Mutational analysis of a minibinder against a DUF2140 family protein

The target is a DUF2140 family protein from Macrococcus.

Target sequence: MILSEATVSNYLPHDRDTEIYFKSNKILIHSKSKFLNQDVHASFTTTPEVYKDGVLKLKIDKVTIGKLPFSKQKLLGIVSEFGNLPEGVSLNVNQSAFYYNLGIIEHGETKLLLKEINSSDEWVFDIKIKE

Starting binder sequence: SREEREERASKLSRAAAKEAVKEVKKEAEKYKDKLDDEDYIALVAFLSALTIIVISIEYLYEFPLEEIEES

Co-folded model of the target and the binder:
Amino acid sequence: MILSEATVSNYLPHDRDTEIYFKSNKILIHSKSKFLNQDVHASFTTTPEVYKDGVLKLKIDKVTIGKLPFSKQKLLGIVSEFGNLPEGVSLNVNQSAFYYNLGIIEHGETKLLLKEINSSDEWVFDIKIKE
Amino acid sequence: SREEREERASKLSRAAAKEAVKEVKKEAEKYKDKLDDEDYIALVAFLSALTIIVISIEYLYEFPLEEIEES
């Protein structure tokens, strides 16, 4: 099963405080927060790739708070100490990446394994029947 | 129709993400005293974004499975 970039993008959120875009094999994240009654914008650029069958790797390329770059290492250190990551998510500080195990997602006896994000930015899945 | 299922899934995804982000912010607040303001803002913003991505992908994953089972 193959999902287009447009289909994947339609499922990425349009929350007023957080916007996520899939564009040219990047996931761009813009977040707005209030600090001292002012809006502070955070921006993250990530590269999605398939680490292995059913595991999505999100490499963090860039972090910006306001108009200033923010250290990836500092962010990952803070996140590592926090420790309350979503189920199926793990962190690798040395690789500046998060790993999401999509294999934990099942629907009845059927599951999808993310195999590839190809050169046309299509998400390619294998369909498996669980026994 | 396919378009109706996609729109419904997207709406549910946003609602689920909004609730999950609220819980993540609540948990992150317990760490506020250990962080300066810039670090706290970075933590909250990143965890919110990560939570939204994970939930959106879960709903994206569900939609293809529903389509297969209807065939």

All structures and binding effects described here are model predictions, and experiments might show something different.

The first trial introduces Ala28→His and Phe46→Met into the starting binder, and computed binding falls far below that of the parent, the best design up to that point. Ala28, in the binder's first helix, makes no steady contact with the target, whereas Phe46, in the second, lies among target Phe44, Ile60, Leu75, Val79 and Phe98. The variant cannot be placed on the target with confidence. A flexible methionine may fill this hydrophobic pocket less well than a rigid ring, although His28 could also be responsible.

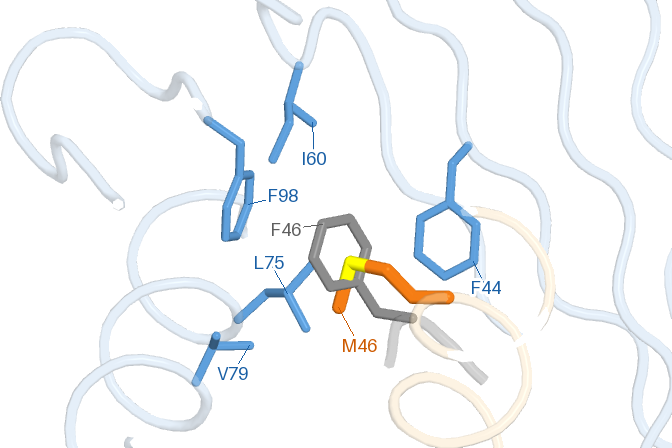
Phe46→Met, overlaid on the parent's pose, with the old side chain in gray, the new one in orange and target Phe44, Ile60, Leu75, Val79 and Phe98 in blue. Throughout, dashed lines are the polar contacts of just the one model drawn; some don't hold up in repeat predictions, and the text doesn't count them.

In the second trial, Glu69→Asp leaves predicted binding essentially unchanged. Neither side chain, near the end of the second helix, touches the target consistently, and the mutation preserves the charge. The parent is kept.

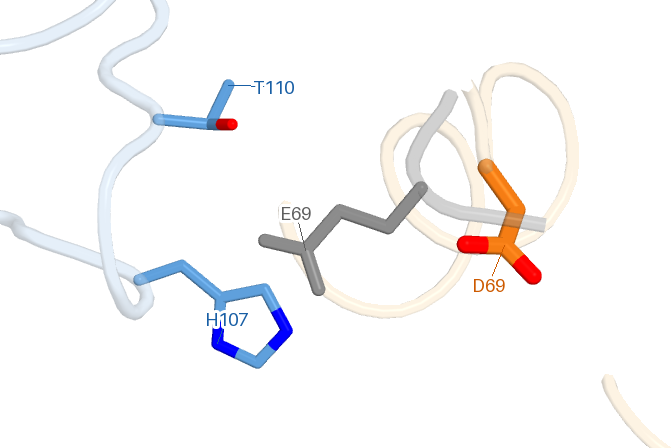
Glu69→Asp, shown with target His107 and Thr110.

Ala28→Trp and Leu43→Trp, combined in the third trial, are predicted to destabilize the complex severely. Binder Leu43 rests against Ile78, Val79 and Phe82 on a target helix, and no reliable binding mode emerges for the variant. Tryptophan may be too bulky for this surface, or it may disturb the binder's own fold at position 28.

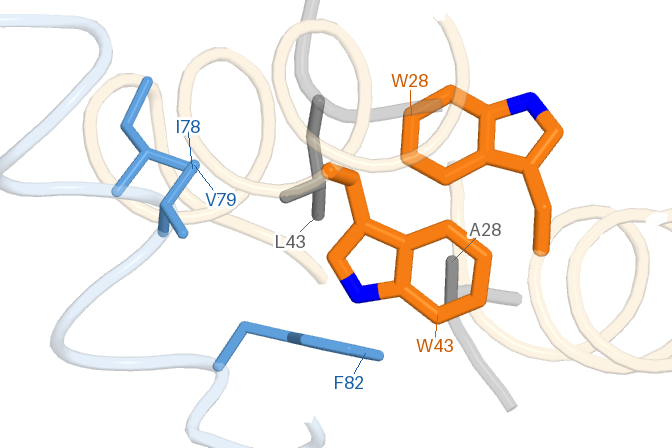
Leu43→Trp and Ala28→Trp, overlaid on the parent's pose, with target Ile78, Val79 and Phe82.

The fourth trial makes Phe46→Trp alone, and the variant scores far below the parent. Its position on the target is again uncertain, and this time one mutation accounts for the loss. Since tryptophan is also aromatic and largely hydrophobic, the likely problem is shape: the pocket around target Phe44 and Phe98 seems to have little room for a larger ring system.

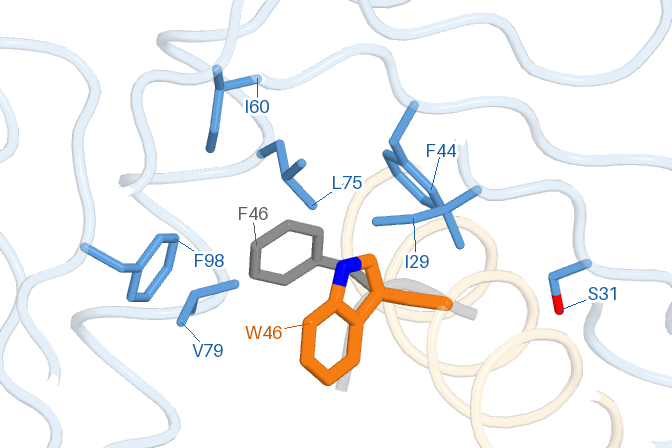
Phe46→Trp, overlaid on the parent's pose, among target residues including Phe44, Ile60, Leu75, Val79 and Phe98.

With Glu27→Asn and Pro64→Ala in the fifth trial, computed binding goes up. Binder residue 27 only grazes target Asn84 in either form. Pro64 touches target Met1 and Leu3, while alanine retains only Met1; elsewhere, binder Glu6 gains contact with target Tyr11, and binder Ile68 with target Leu112. Proline lacks a backbone amide hydrogen, so replacing it may let the second helix form more regularly, though the contributions of the two mutations cannot be separated. Both pass into the new parent.

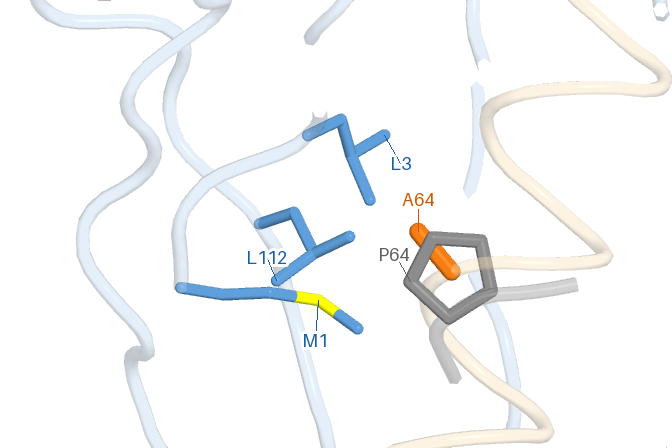
Pro64→Ala, shown with target Met1, Leu3 and Leu112.

The sixth trial, Lys18→His with Asp37→Ala, scores level with the parent. Lys18 in the first helix has no steady partner, and histidine merely brushes target Asp15. At the start of the second helix, alanine touches target Phe35 as aspartate does, suggesting that this contact does not need a charge. A new salt bridge between binder Lys25 and target Asp17 brings no net benefit, and neither mutation is retained.

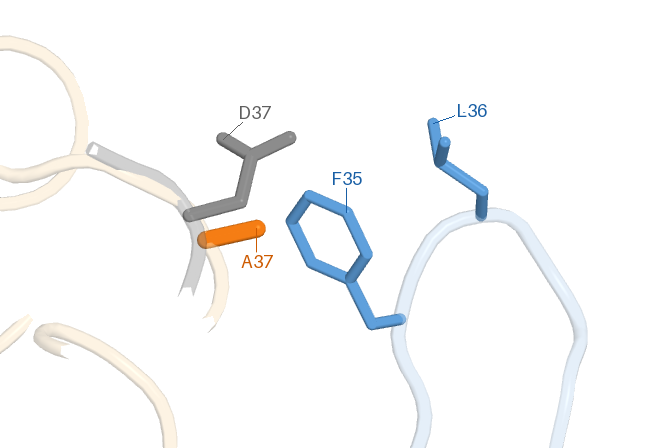
Asp37→Ala, shown with target Phe35 and Leu36.

Ala64→Met, in the seventh trial, has no appreciable effect on predicted binding. The longer side chain reaches beyond target Met1 to Leu3, Leu112 and Phe125, while binder Glu58 loses a hydrogen bond to target Tyr100. That loss, or the cost of ordering a flexible methionine, may offset the added packing. Alanine stays.

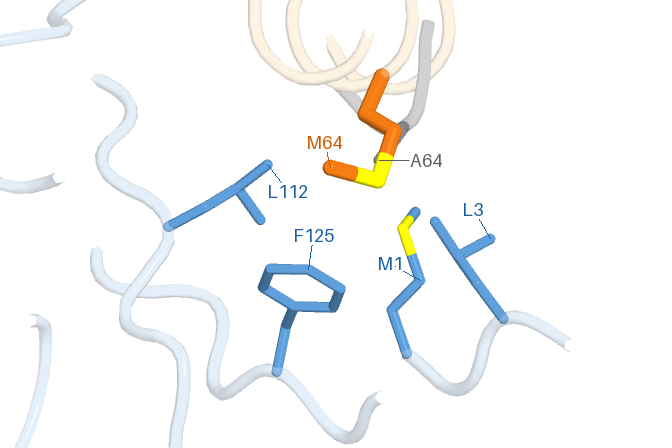
Ala64→Met, shown with target Met1, Leu3, Leu112 and Phe125.

The eighth trial pairs Ala45→Ser with Leu50→Tyr, both in the second helix, and the variant is predicted to bind more weakly. Serine preserves the contact with target Phe44, and tyrosine adds target Val89 to the leucine's partners, Pro86 and Phe98. The contacts alone therefore do not explain the decline. Each mutation brings a hydroxyl into largely nonpolar surroundings, where shedding water may be costly, and both are discarded.

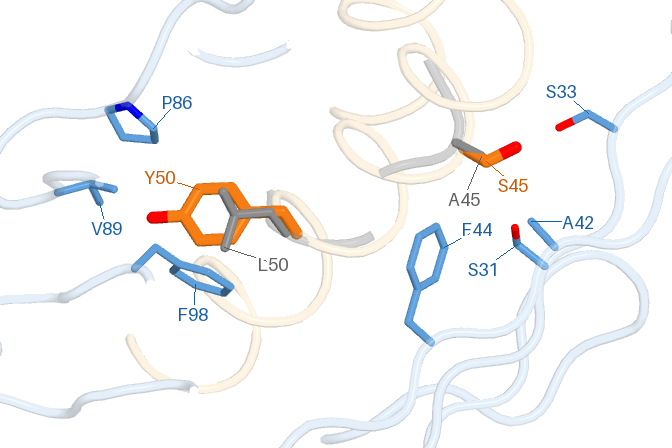
Leu50→Tyr and Ala45→Ser, shown with target residues including Phe44, Pro86, Val89 and Phe98.

In the ninth trial, Glu62→Leu is predicted to stabilize the complex. The glutamate, late in the second helix, forms a hydrogen bond with target His107; leucine instead lies against both Ile105 and His107 in the same target loop. Binder Glu58 also loses its hydrogen bond to target Tyr100. Covering the loop with a nonpolar side chain appears to be worth more than these polar interactions, for which water can compete. The variant becomes the parent.

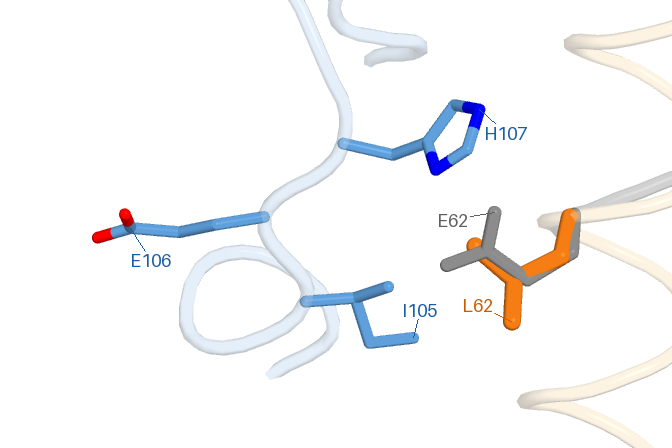
Glu62→Leu, shown with target Ile105, Glu106 and His107.

The tenth trial changes the first helix with Ala9→Leu and Tyr31→Phe, and computed binding holds steady. Residue 9 still meets target Tyr11, and residue 31 still meets target Phe82. Binder Val54 and Glu67 pick up target Val89 and Met1, respectively, while binder Arg14 leaves target Pro13. Neither extra bulk at position 9 nor the hydroxyl at position 31 seems to matter much, and the parent stands.

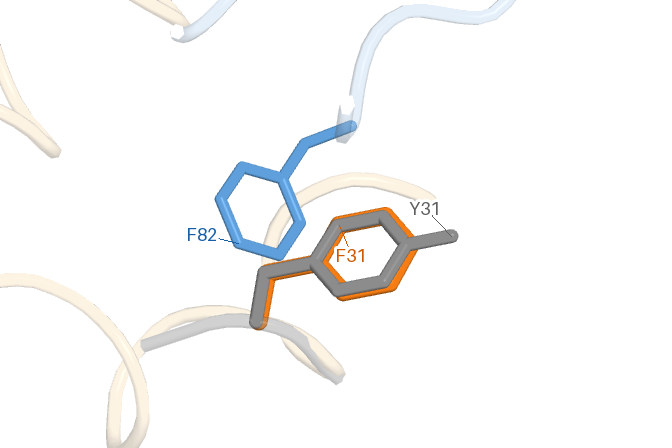
Tyr31→Phe, shown with target Phe82.

Phe46→Asn and Val54→Ala, tested in the eleventh trial, are together expected to hurt binding. Asparagine remains in the hydrophobic pocket but no longer reaches target Ile60, and alanine keeps the valine's contacts with target Pro86 and Tyr100. New hydrogen bonds, from binder Arg14 to the backbone of target Asn10 and from the backbone of binder Leu50 to target Tyr100, do not make up the difference. Burying a small polar amide is a plausible cause, consistent with a pocket best suited to phenylalanine, though the smaller residue 54 may contribute. Neither mutation is kept.

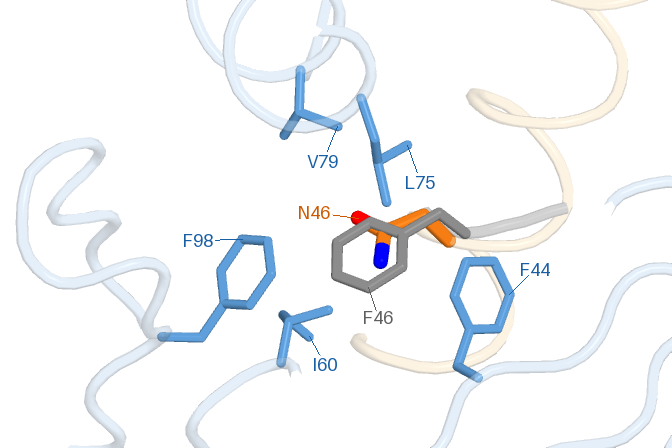
Phe46→Asn, shown with target Phe44, Ile60, Leu75, Val79 and Phe98.

Computed binding goes down in the twelfth trial, which combines Ile53→Trp and Leu62→His. Ile53, midway along the second helix, sits on target Ile20 and Ile29; tryptophan keeps Ile20 but exchanges Ile29 for Ile27, Leu56, Leu58 and Tyr100. His62 retains target Ile105 and loses His107. The broader reach of tryptophan may come with crowding, or the poorer coverage of the loop may outweigh it. The parent is unchanged.

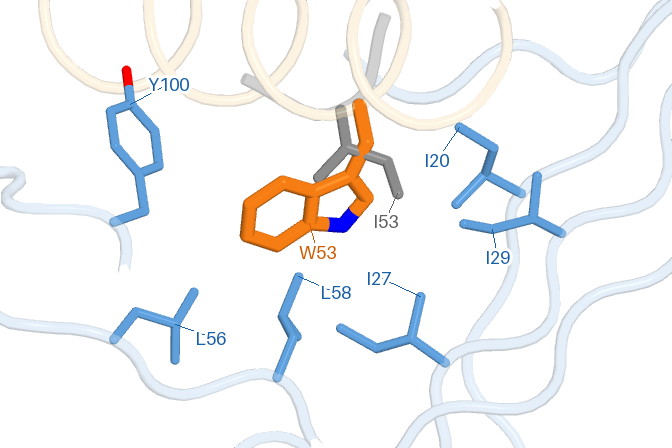
Ile53→Trp, shown with target Ile20, Ile27, Ile29, Leu56, Leu58 and Tyr100.

The thirteenth trial joins Leu50→Asp to Leu62→His and scores below the parent. Aspartate gives up the leucine's packing on target Pro86 and Phe98 for a hydrogen bond to Tyr100, and His62 only skims target residues 105 to 107. Amid other rearrangements, binder Phe46 loses target Ile60. One hydrogen bond probably cannot repay placing a charge on so hydrophobic a surface, but His62 may share the cost, and both leucines remain.

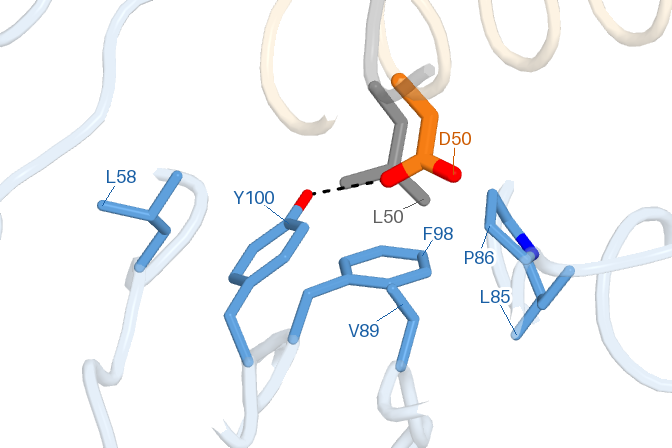
Leu50→Asp, shown with target residues including Pro86, Phe98 and Tyr100.

Tyr61→Asn with Leu65→Ile, the fourteenth trial, is predicted to bind about as tightly as the parent. In the second helix, Asn61 still touches target Ile105 and Leu112, but lacks the tyrosine's contact with Leu102 and its hydrogen bond to the Leu112 backbone. Ile65 keeps target His107, Thr110 and Leu112 while losing Lys111. The absence of a penalty is not explained by these contacts, though it suggests a tolerant region. The pair is not adopted.

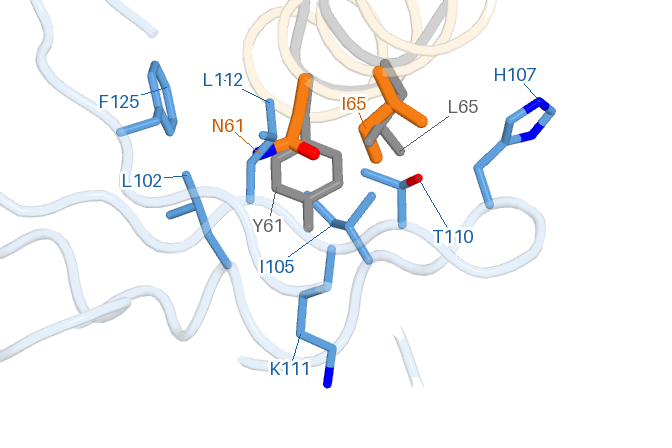
Tyr61→Asn and Leu65→Ile, shown with target residues including Leu102, Ile105, His107, Thr110, Lys111 and Leu112.

The fifteenth trial combines Ala49→Glu with Leu65→Ile, and the variant is predicted to bind more tightly. Ala49, in the middle of the second helix, touches Ile29 and Phe44 on the target's strands. Glutamate extends to Ser31, Ala42 and Ser43 as well, and forms hydrogen bonds with both the side chain and the backbone of Ser31. Ile65 again loses target Lys111. The start of the helix also resettles, gaining target Leu36 and Leu68 as binder Ala42 leaves target Ile65 and Phe70. A carboxylate with well-placed polar partners is a plausible source of the gain, although Glu49 is never tested alone. Both mutations are carried forward.

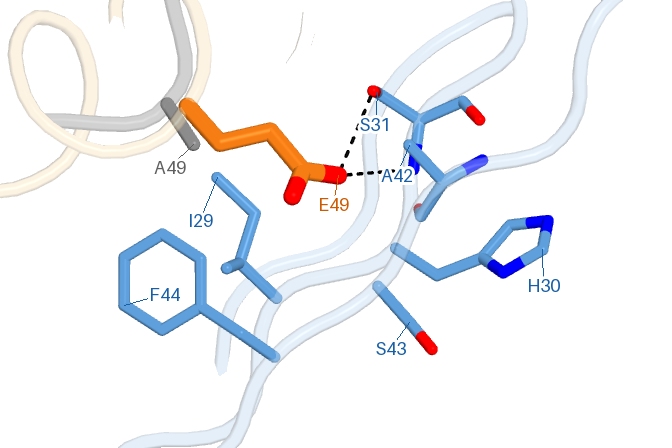
Ala49→Glu, shown with target Ile29, His30, Ser31, Ala42, Ser43 and Phe44.

In the sixteenth trial, Glu38→His and Leu50→Tyr send computed binding sharply down. Glu38, early in the second helix, rests on target Leu68, whereas histidine only brushes Phe70. Leu50 now sits on target Phe44 and Phe98, and tyrosine adds Ile29, Thr46 and Ile60, with a hydrogen bond to Thr46. Meanwhile, binder Asp37, Ile41 and Val44 lose target Leu36, Leu68 and Phe35, respectively. The larger ring may push the helix out of position, which would fit the earlier decline with Tyr50, but His38 could also be involved. The parent is retained.

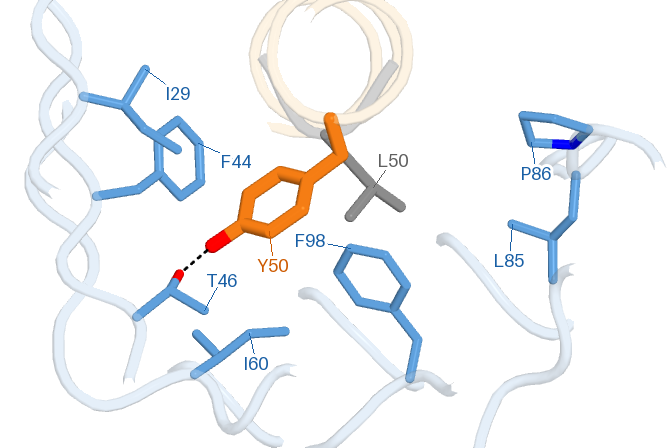
Leu50→Tyr, shown with target residues including Ile29, Phe44, Thr46, Ile60 and Phe98.

The best design overall comes from the fifteenth trial and carries Glu27→Asn, Ala49→Glu, Glu62→Leu, Pro64→Ala and Leu65→Ile. It is predicted to bind far more tightly than the starting binder, and its interface is modelled with confidence.

Final binder sequence: SREEREERASKLSRAAAKEAVKEVKKNAEKYKDKLDDEDYIALVAFLSELTIIVISIEYLYLFAIEEIEES

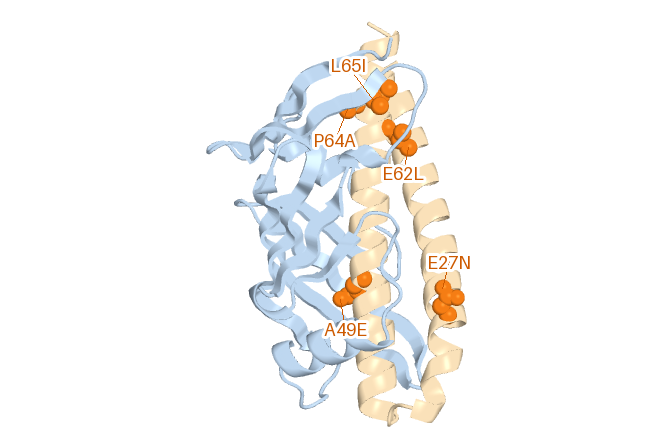
The whole final complex, with the target in pale blue, the binder in pale orange and the side chains that differ from the start as orange spheres.

The predictions favor a binder that lays a long, mostly hydrophobic helical face along this target. At its center, binder position 46 is best served by phenylalanine, in the pocket lined by target Phe44, Ile60, Leu75, Val79 and Phe98. Medium-sized aliphatic residues suit the neighboring positions: Leu43 against target Ile78 and Val79, Leu50 against Phe44 and Phe98, and Ile53 against Ile27 and Ile29. The favored design also places polar groups where they have partners, with binder Glu49 at target Ser31 and binder Asp39 in a salt bridge with target Lys74, the latter untested by mutation. Further along, the predictions prefer leucine at position 62, against target Ile105 and His107, and accept either alanine or methionine at position 64. Binder positions 9, 18, 31, 37, 61 and 69 appear tolerant of the changes tried.

The predictions argue most directly against tryptophan at position 46. On the evidence of paired mutations, they also disfavor methionine or asparagine there, tryptophan at 43 or 53, tyrosine or aspartate at 50, histidine at 62, and bulky residues at 28. Throughout, they appear to reward side chains that match the size and polarity of their site over those that simply touch more of the target.